# A helical minibinder for a phage terminase small subunit

The target was a P27 family phage terminase small subunit from Burkholderiales, possibly a single domain of the protein.

Target sequence: MKKSDPRPPAHLSAAAKKLWAKLLDDYALDDAAGQLLLQSACEAYDRLQEARRVLDKEGAVVKDRWGQAKPHPAAGIERDARSQMHSALRLMKLAPGDLGGD

Starting binder sequence: SLEEEIEELKEEIEELKEEFKETIDEMEEKKKELDFDNQSYEDLFEDYLEIVMLYLKANKIKAEIFKLKRKVRKLKKKLQ

The 80-residue binder had two helices joined by a loop. Its site included a hydrophobic stretch of target helix at Met85 and Leu89, the charged Arg52, Glu78 and Arg82, a patch around Tyr27 and Leu37, and the tail from Met92 onward.

All structures and outcomes here came from a prediction model, and real binding may differ. Each variant was compared with the template, the best design up to that point, and its substitutions were kept only if it ranked higher.

## The second helix

The first variant combined Y41S, E42D and M53K. Binder Tyr41 had hydrogen-bonded to the target's Ala44 backbone and lain against Leu48, Glu78, Ala81, Arg82 and Met85. Glu42 had formed a salt bridge with target Arg52, and Met53 had touched target Leu23 and Tyr27. The variant ranked far higher and became the template. Ser41 hydrogen-bonded to target Glu78 and Arg82, while Asp42 and Lys53 kept their predecessors' partners. A small polar group may suit this charged spot better than a ring, although no substitution was tested alone.

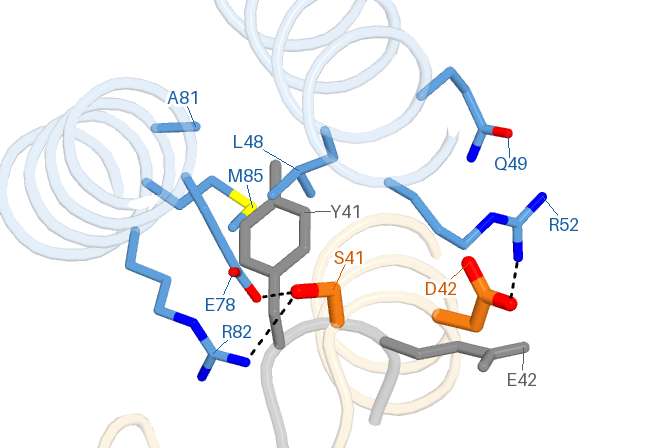
Y41S and E42D near target Arg52, Glu78 and Arg82, with old side chains in gray, new ones in orange and target residues in blue. The close-ups each come from a single predicted structure, whose polar contacts are dashed; only those that persist from model to model count as bonds in the text.

L44H and I65L changed a leucine resting on target Arg82 and Met85 and an isoleucine resting on target Leu99. This pair ranked far lower, and the model could not place the binder reliably. A polar histidine beside the methionine was a plausible cause, but the two effects could not be separated.

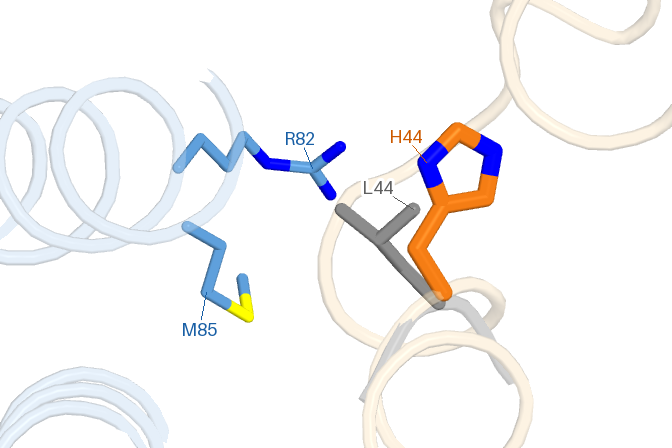
L44H, overlaid on the template's pose, beside target Arg82 and Met85.

L56A shortened a side chain that touched target Tyr27 and Leu29. On its own, it sent the design far lower in rank. Alanine still reached both residues, but binder Lys57 lost contact with Tyr27. A methyl group probably left this hydrophobic patch underfilled.

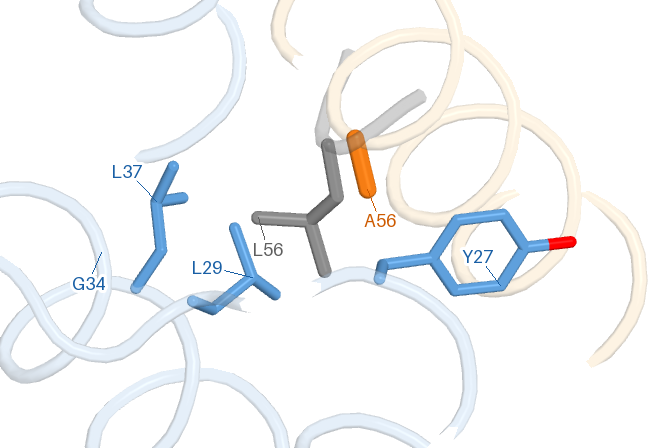
L56A among target Tyr27, Leu29, Gly34 and Leu37.

The same leucine was enlarged by L56F, together with Y48W at a tyrosine lying against target Ala41, Met85, Leu89 and Met92. The variant ranked higher, and both substitutions entered the template. Phe56 extended the leucine's contacts to target Gly34, Leu37 and Leu38. Trp48 stayed on Ala41 and Met85 and hydrogen-bonded to the Met85 backbone. Fuller packing at 56 would fit the alanine result, though the tryptophan may have contributed too.

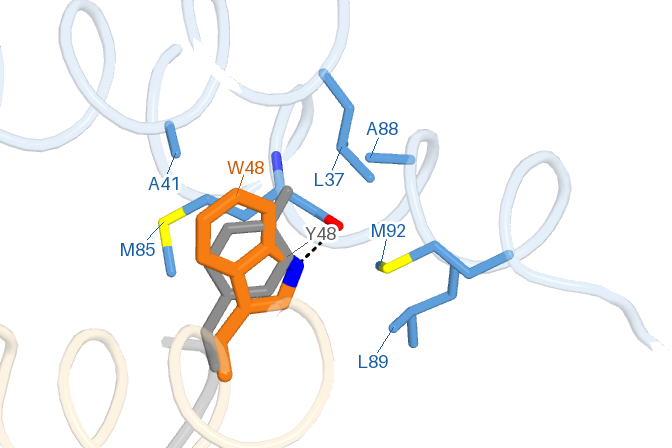
Y48W beside target Ala41, Met85, Leu89 and Met92.

## The first helix and the Tyr27 patch

K31E reversed the charge of a first-helix lysine that lay on target Leu89 and hydrogen-bonded to the Met92 backbone. It ranked lower. Glu31 gained a salt bridge with target Lys93, but the lysine's contacts disappeared, and binder Phe20 and Ile24 left target Leu94. An exposed ion pair apparently did not make up for these losses.

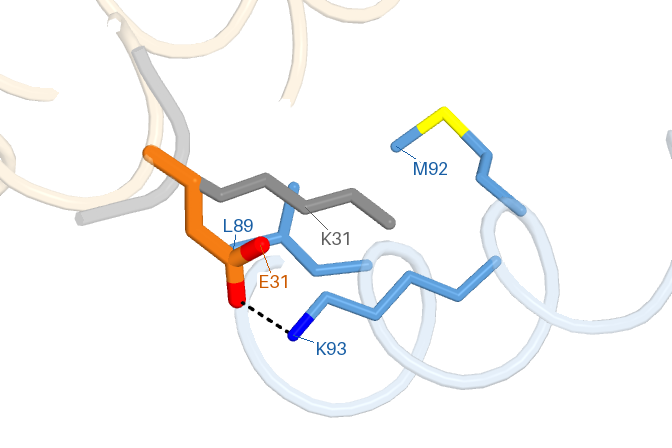
K31E near target Leu89, Met92 and Lys93.

F20K, D42N and F56L altered three regions. Phe20 had covered target Leu94, Pro96 and Leu99, Asp42 had paired with target Arg52, and Phe56 had filled the Tyr27 patch. The result ranked far lower. Lys20 found no stable partner, neutral Asn42 only grazed target Gln49 and Arg52, and Leu56 reached just Tyr27 and Leu29. Any of these losses could have mattered.

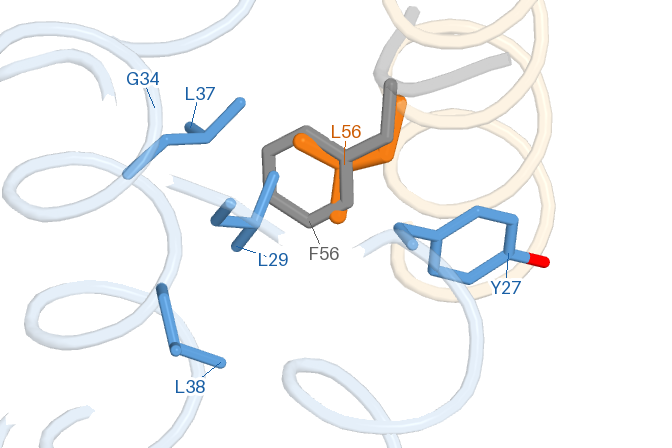
F56L with target Tyr27, Leu29, Gly34, Leu37 and Leu38.

## The connecting loop and its partners

Q39Y replaced a loop glutamine whose backbone hydrogen-bonded to target Arg82, and F56I accompanied it at the Tyr27 patch. The combination ranked far lower, with no dependable binding position. Branched isoleucine may have fitted the patch poorly, but the tyrosine could also have disturbed the loop.

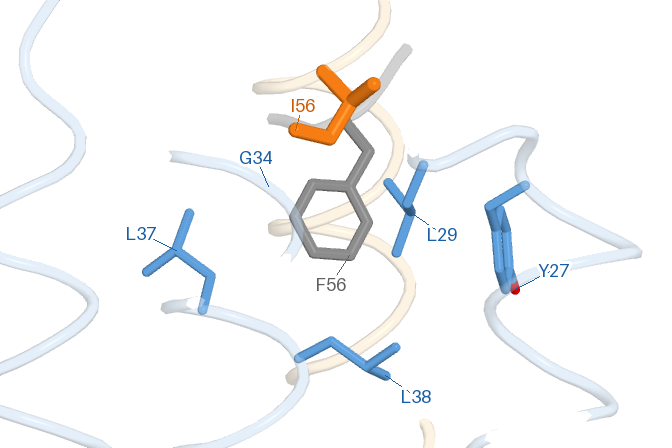
F56I against target Tyr27, Leu29, Leu37 and Leu38.

Another variant carried F36D, Y55I and K69L. Phe36 had covered target Met85, His86 and Leu89 while its backbone bonded to Arg82. Tyr55 had touched target Leu37, Met92 and Leu94, and Lys69 had bonded to the target backbone at Leu99 and Gly101. This design also ranked far lower, and its placement was uncertain. Removing two rings and a hydrogen-bond donor together probably stripped away too much of the interface.

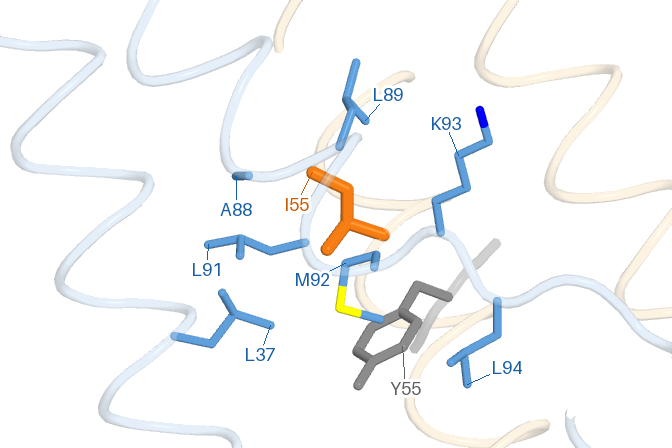
Y55I near target Leu37, Met92 and Leu94.

K17L and F20M changed two residues that touched target Leu99, while F36Y added a hydroxyl to the loop ring lying on target Met85, His86 and Leu89. The variant fell far below the template. Leu17 and Met20 still touched Leu99, but Met20 missed target Leu94 and Pro96. Tyr36 and binder Leu34 both lost Leu89, suggesting looser packing in the loop as well as at the target's tail.

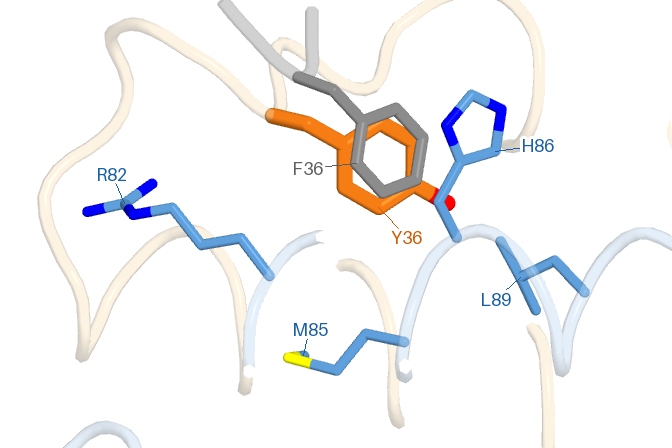
F36Y beside target Arg82, Met85, His86 and Leu89.

F20L, F36V and F66V exchanged three phenylalanines for smaller aliphatic residues. The first and last had flanked target Leu99, and Phe36 had covered the Met85 helix. The design ranked far lower. Leu20 retained only Leu99, Val36 touched target Arg82 and His86 but lost Met85 and Leu89, and Val66 made no lasting contact. Without the reach of a ring, hydrophobicity seemed insufficient.

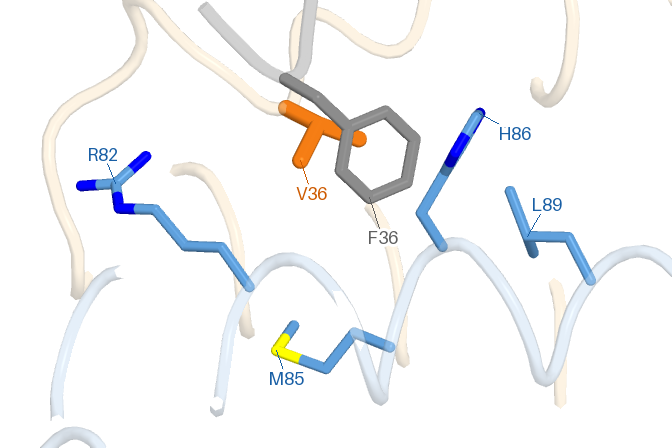
F36V facing target Arg82, Met85, His86 and Leu89.

F36Y was tried again with Q39D and D42E. The backbones of Phe36 and Gln39 had held target Arg82, and Asp42 had held target Arg52. Once more the ranking was far lower. Both backbone bonds survived, but Tyr36 lost target Met85 and Glu42 scarcely met Arg52. Glutamate had formed that salt bridge in the starting design, so its fit probably depended on its neighbors.

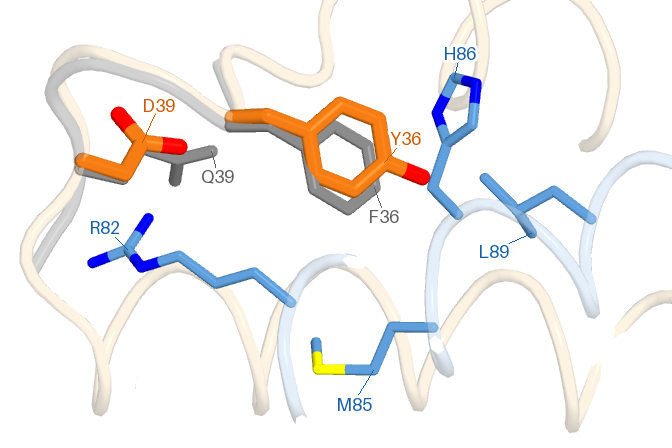
F36Y and Q39D near target Arg82, Met85, His86 and Leu89.

## The aromatic center

F36W, W48F and F56I changed the rings on target Leu89, on target Ala41 and Met85, and in the Tyr27 patch, respectively. Together they ranked far lower. Trp36 preserved the old contacts, and Phe48 added target Ala88, Leu89 and Met92 while losing the bond to the Met85 backbone. Ile56 touched only Tyr27, making the emptied patch a likely, though unproven, cause.

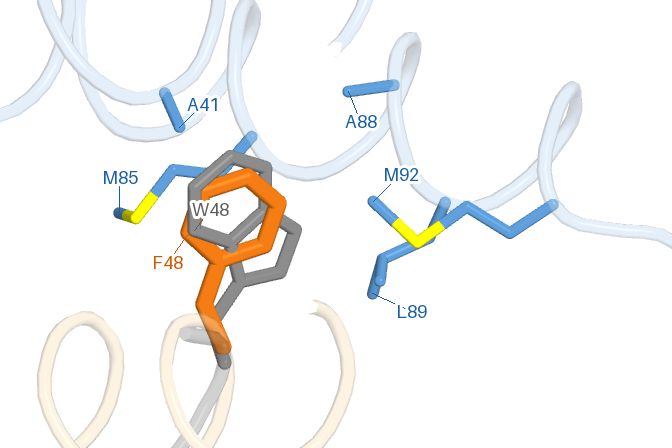
W48F among target Ala41, Met85, Ala88, Leu89 and Met92.

F45R put a charge in place of a ring surrounded by target Leu19, Ala44, Tyr45, Leu48 and Met85. This single substitution ranked far lower. Arg45 lay along target Tyr45, Leu48 and Gln49, abandoning the other partners, and the salt bridge from binder Asp42 to target Arg52 disappeared. The nonpolar pocket probably accommodated arginine poorly.

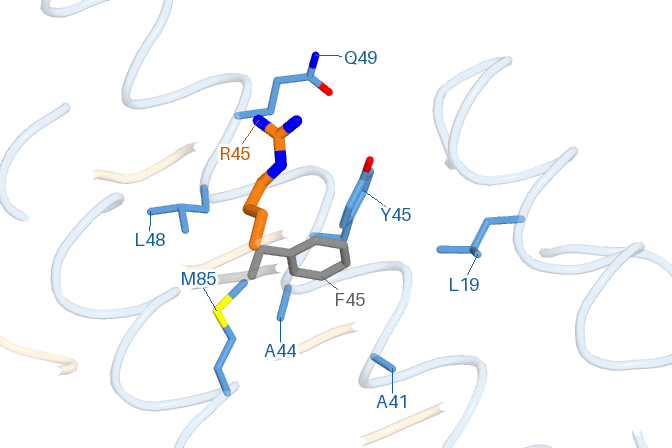
F45R near target Leu19, Ala44, Tyr45, Leu48 and Met85.

F20L and F56H replaced the ring on target Leu94, Pro96 and Leu99 and the ring in the Tyr27 patch. A far lower rank followed. Leu20 hardly reached Leu99, and His56 kept only target Leu29. Histidine, though aromatic, was presumably too small and polar for the patch, but the loss at position 20 could also have counted.

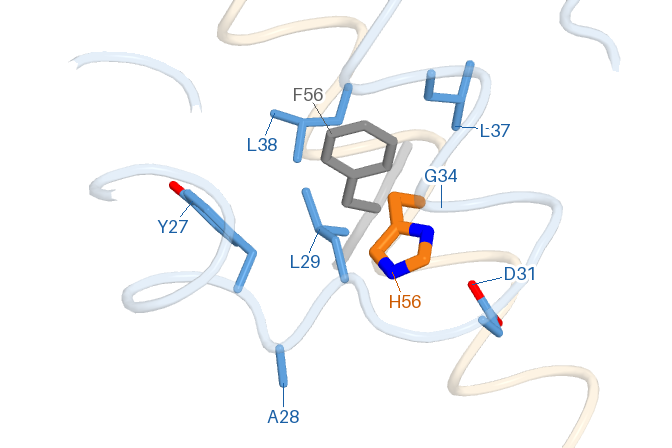
F56H with target Tyr27, Leu29, Gly34, Leu37 and Leu38.

## Around Met92 and the edges of the site

A58M, K60M and K62N lay toward the rim. Ala58 had only brushed target Leu94, Lys60 had been marginal to target Asp26 and Tyr27, and Lys62 had rested on target Asp98 and Leu99. The variant ranked about level with the template and was not kept. Met58 settled on Leu94, Met60 on Tyr27, and Asn62 bonded to the target's Gly100 backbone. Losses elsewhere, including the bond from binder Lys31 to target Met92, may have offset these gains.

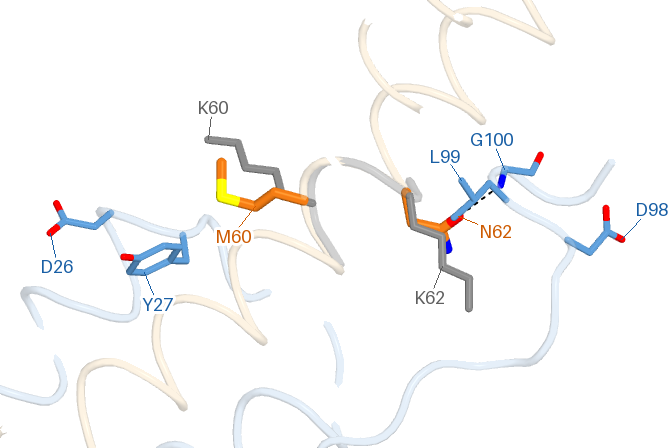
K62N and K60M near target Asp26, Tyr27, Asp98, Leu99 and Gly100.

I51A trimmed an isoleucine that touched target Met92. The design ranked higher and became the template. Ala51 barely reached the methionine, but binder Lys31 now lay against it, while Phe20 gained target Ala95 and Ser41 gained target Leu48. The smaller side chain may have relieved crowding and let the surrounding interface settle.

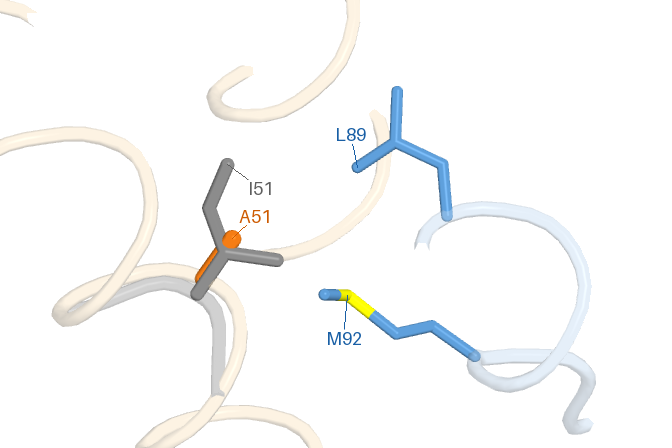
I51A beside target Leu89 and Met92.

K31H and F36H replaced two residues that shared target Leu89, with Lys31 also holding Met92 and Phe36 covering Met85 and His86. The pair ranked far lower and could not be positioned with confidence. Histidine probably supplied neither the lysine's reach nor the phenylalanine's nonpolar face.

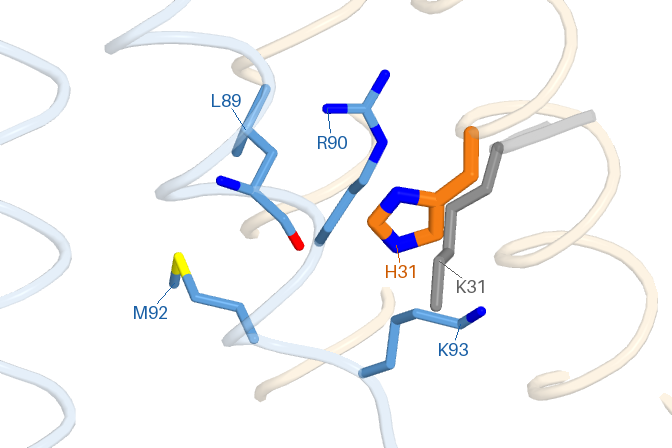
K31H near target Leu89, Met92 and Lys93.

S40R, L44W and I65T changed a loop serine at the fringe of target Arg82, the leucine on target Arg82 and Met85, and the isoleucine on target Leu99. This variant, too, ranked far lower. Arg40 had no consistent partner, Thr65 kept Leu99, and Trp44 touched target Met85 and His86. Binder Phe36 lost both Met85 and its bond to Arg82, suggesting that the bulky tryptophan had displaced the loop.

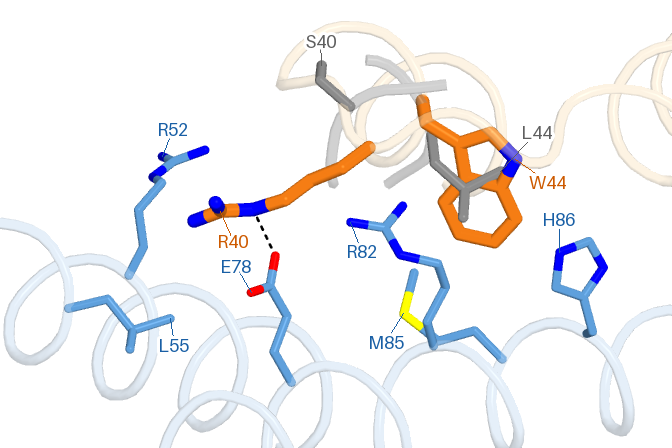
L44W and S40R near target Arg82, Met85 and His86.

K17N shortened a lysine on target Leu99, and F56D replaced the ring in the Tyr27 patch, which now also reached target Leu23. The design ranked far lower, with no reliable arrangement of the complex. Burying a carboxylate among leucines would be costly, although the asparagine's effect was not isolated.

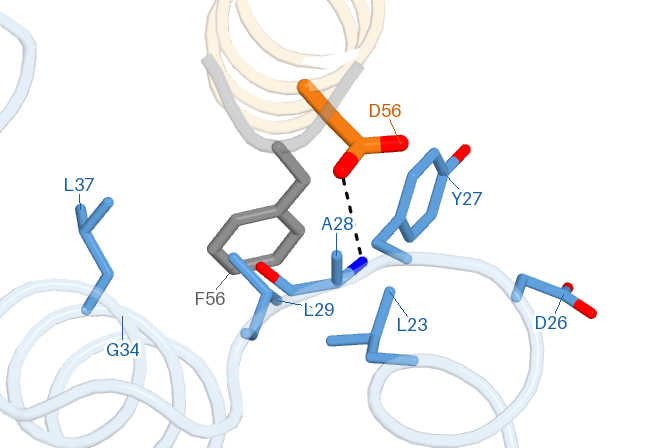
F56D among target Leu23, Tyr27, Leu29 and Leu37.

## The assembled interface

The best design carried Y41S, E42D, Y48W, I51A, M53K and L56F. It ranked far higher than the starting binder, and its interface was predicted with confidence.

Final binder sequence: SLEEEIEELKEEIEELKEEFKETIDEMEEKKKELDFDNQSSDDLFEDWLEAVKLYFKANKIKAEIFKLKRKVRKLKKKLQ

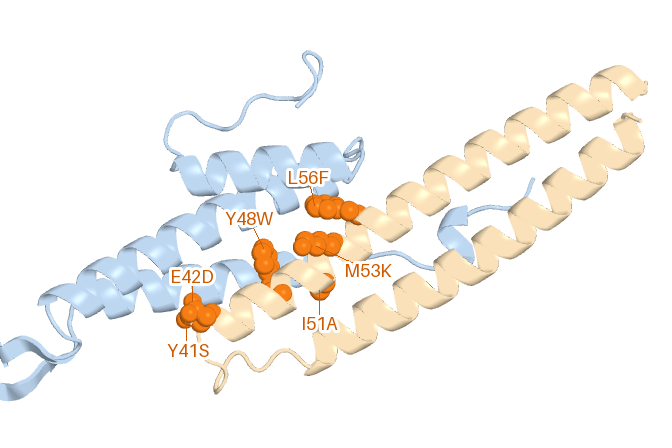
The final complex, with the target in pale blue, the binder in pale orange and the side chains that differ from the start as orange spheres.

The predictions favored large nonpolar side chains on the target's hydrophobic patches. Binder Phe45 occupied the pocket at target Ala44, Tyr45 and Leu48, and Phe56 filled the patch from target Tyr27 to Leu38. Single substitutions supported the importance of both positions. Evidence for Phe20 on the target's tail, and for Phe36, Leu44 and Trp48 around target Met85, came from combined changes.

Among polar contacts, the model favored a design with a small Ser41 between target Glu78 and Arg82 and an acidic Asp42 facing target Arg52. Beside target Met92, it preferred lysine to glutamate at binder position 31 and alanine to isoleucine at 51.

The predictions argued against shrinking the main aromatic residues, placing charged or polar groups in their pockets, or crowding position 44. Extra contacts at the rim, or a new salt bridge gained at the expense of packing, brought no predicted advantage.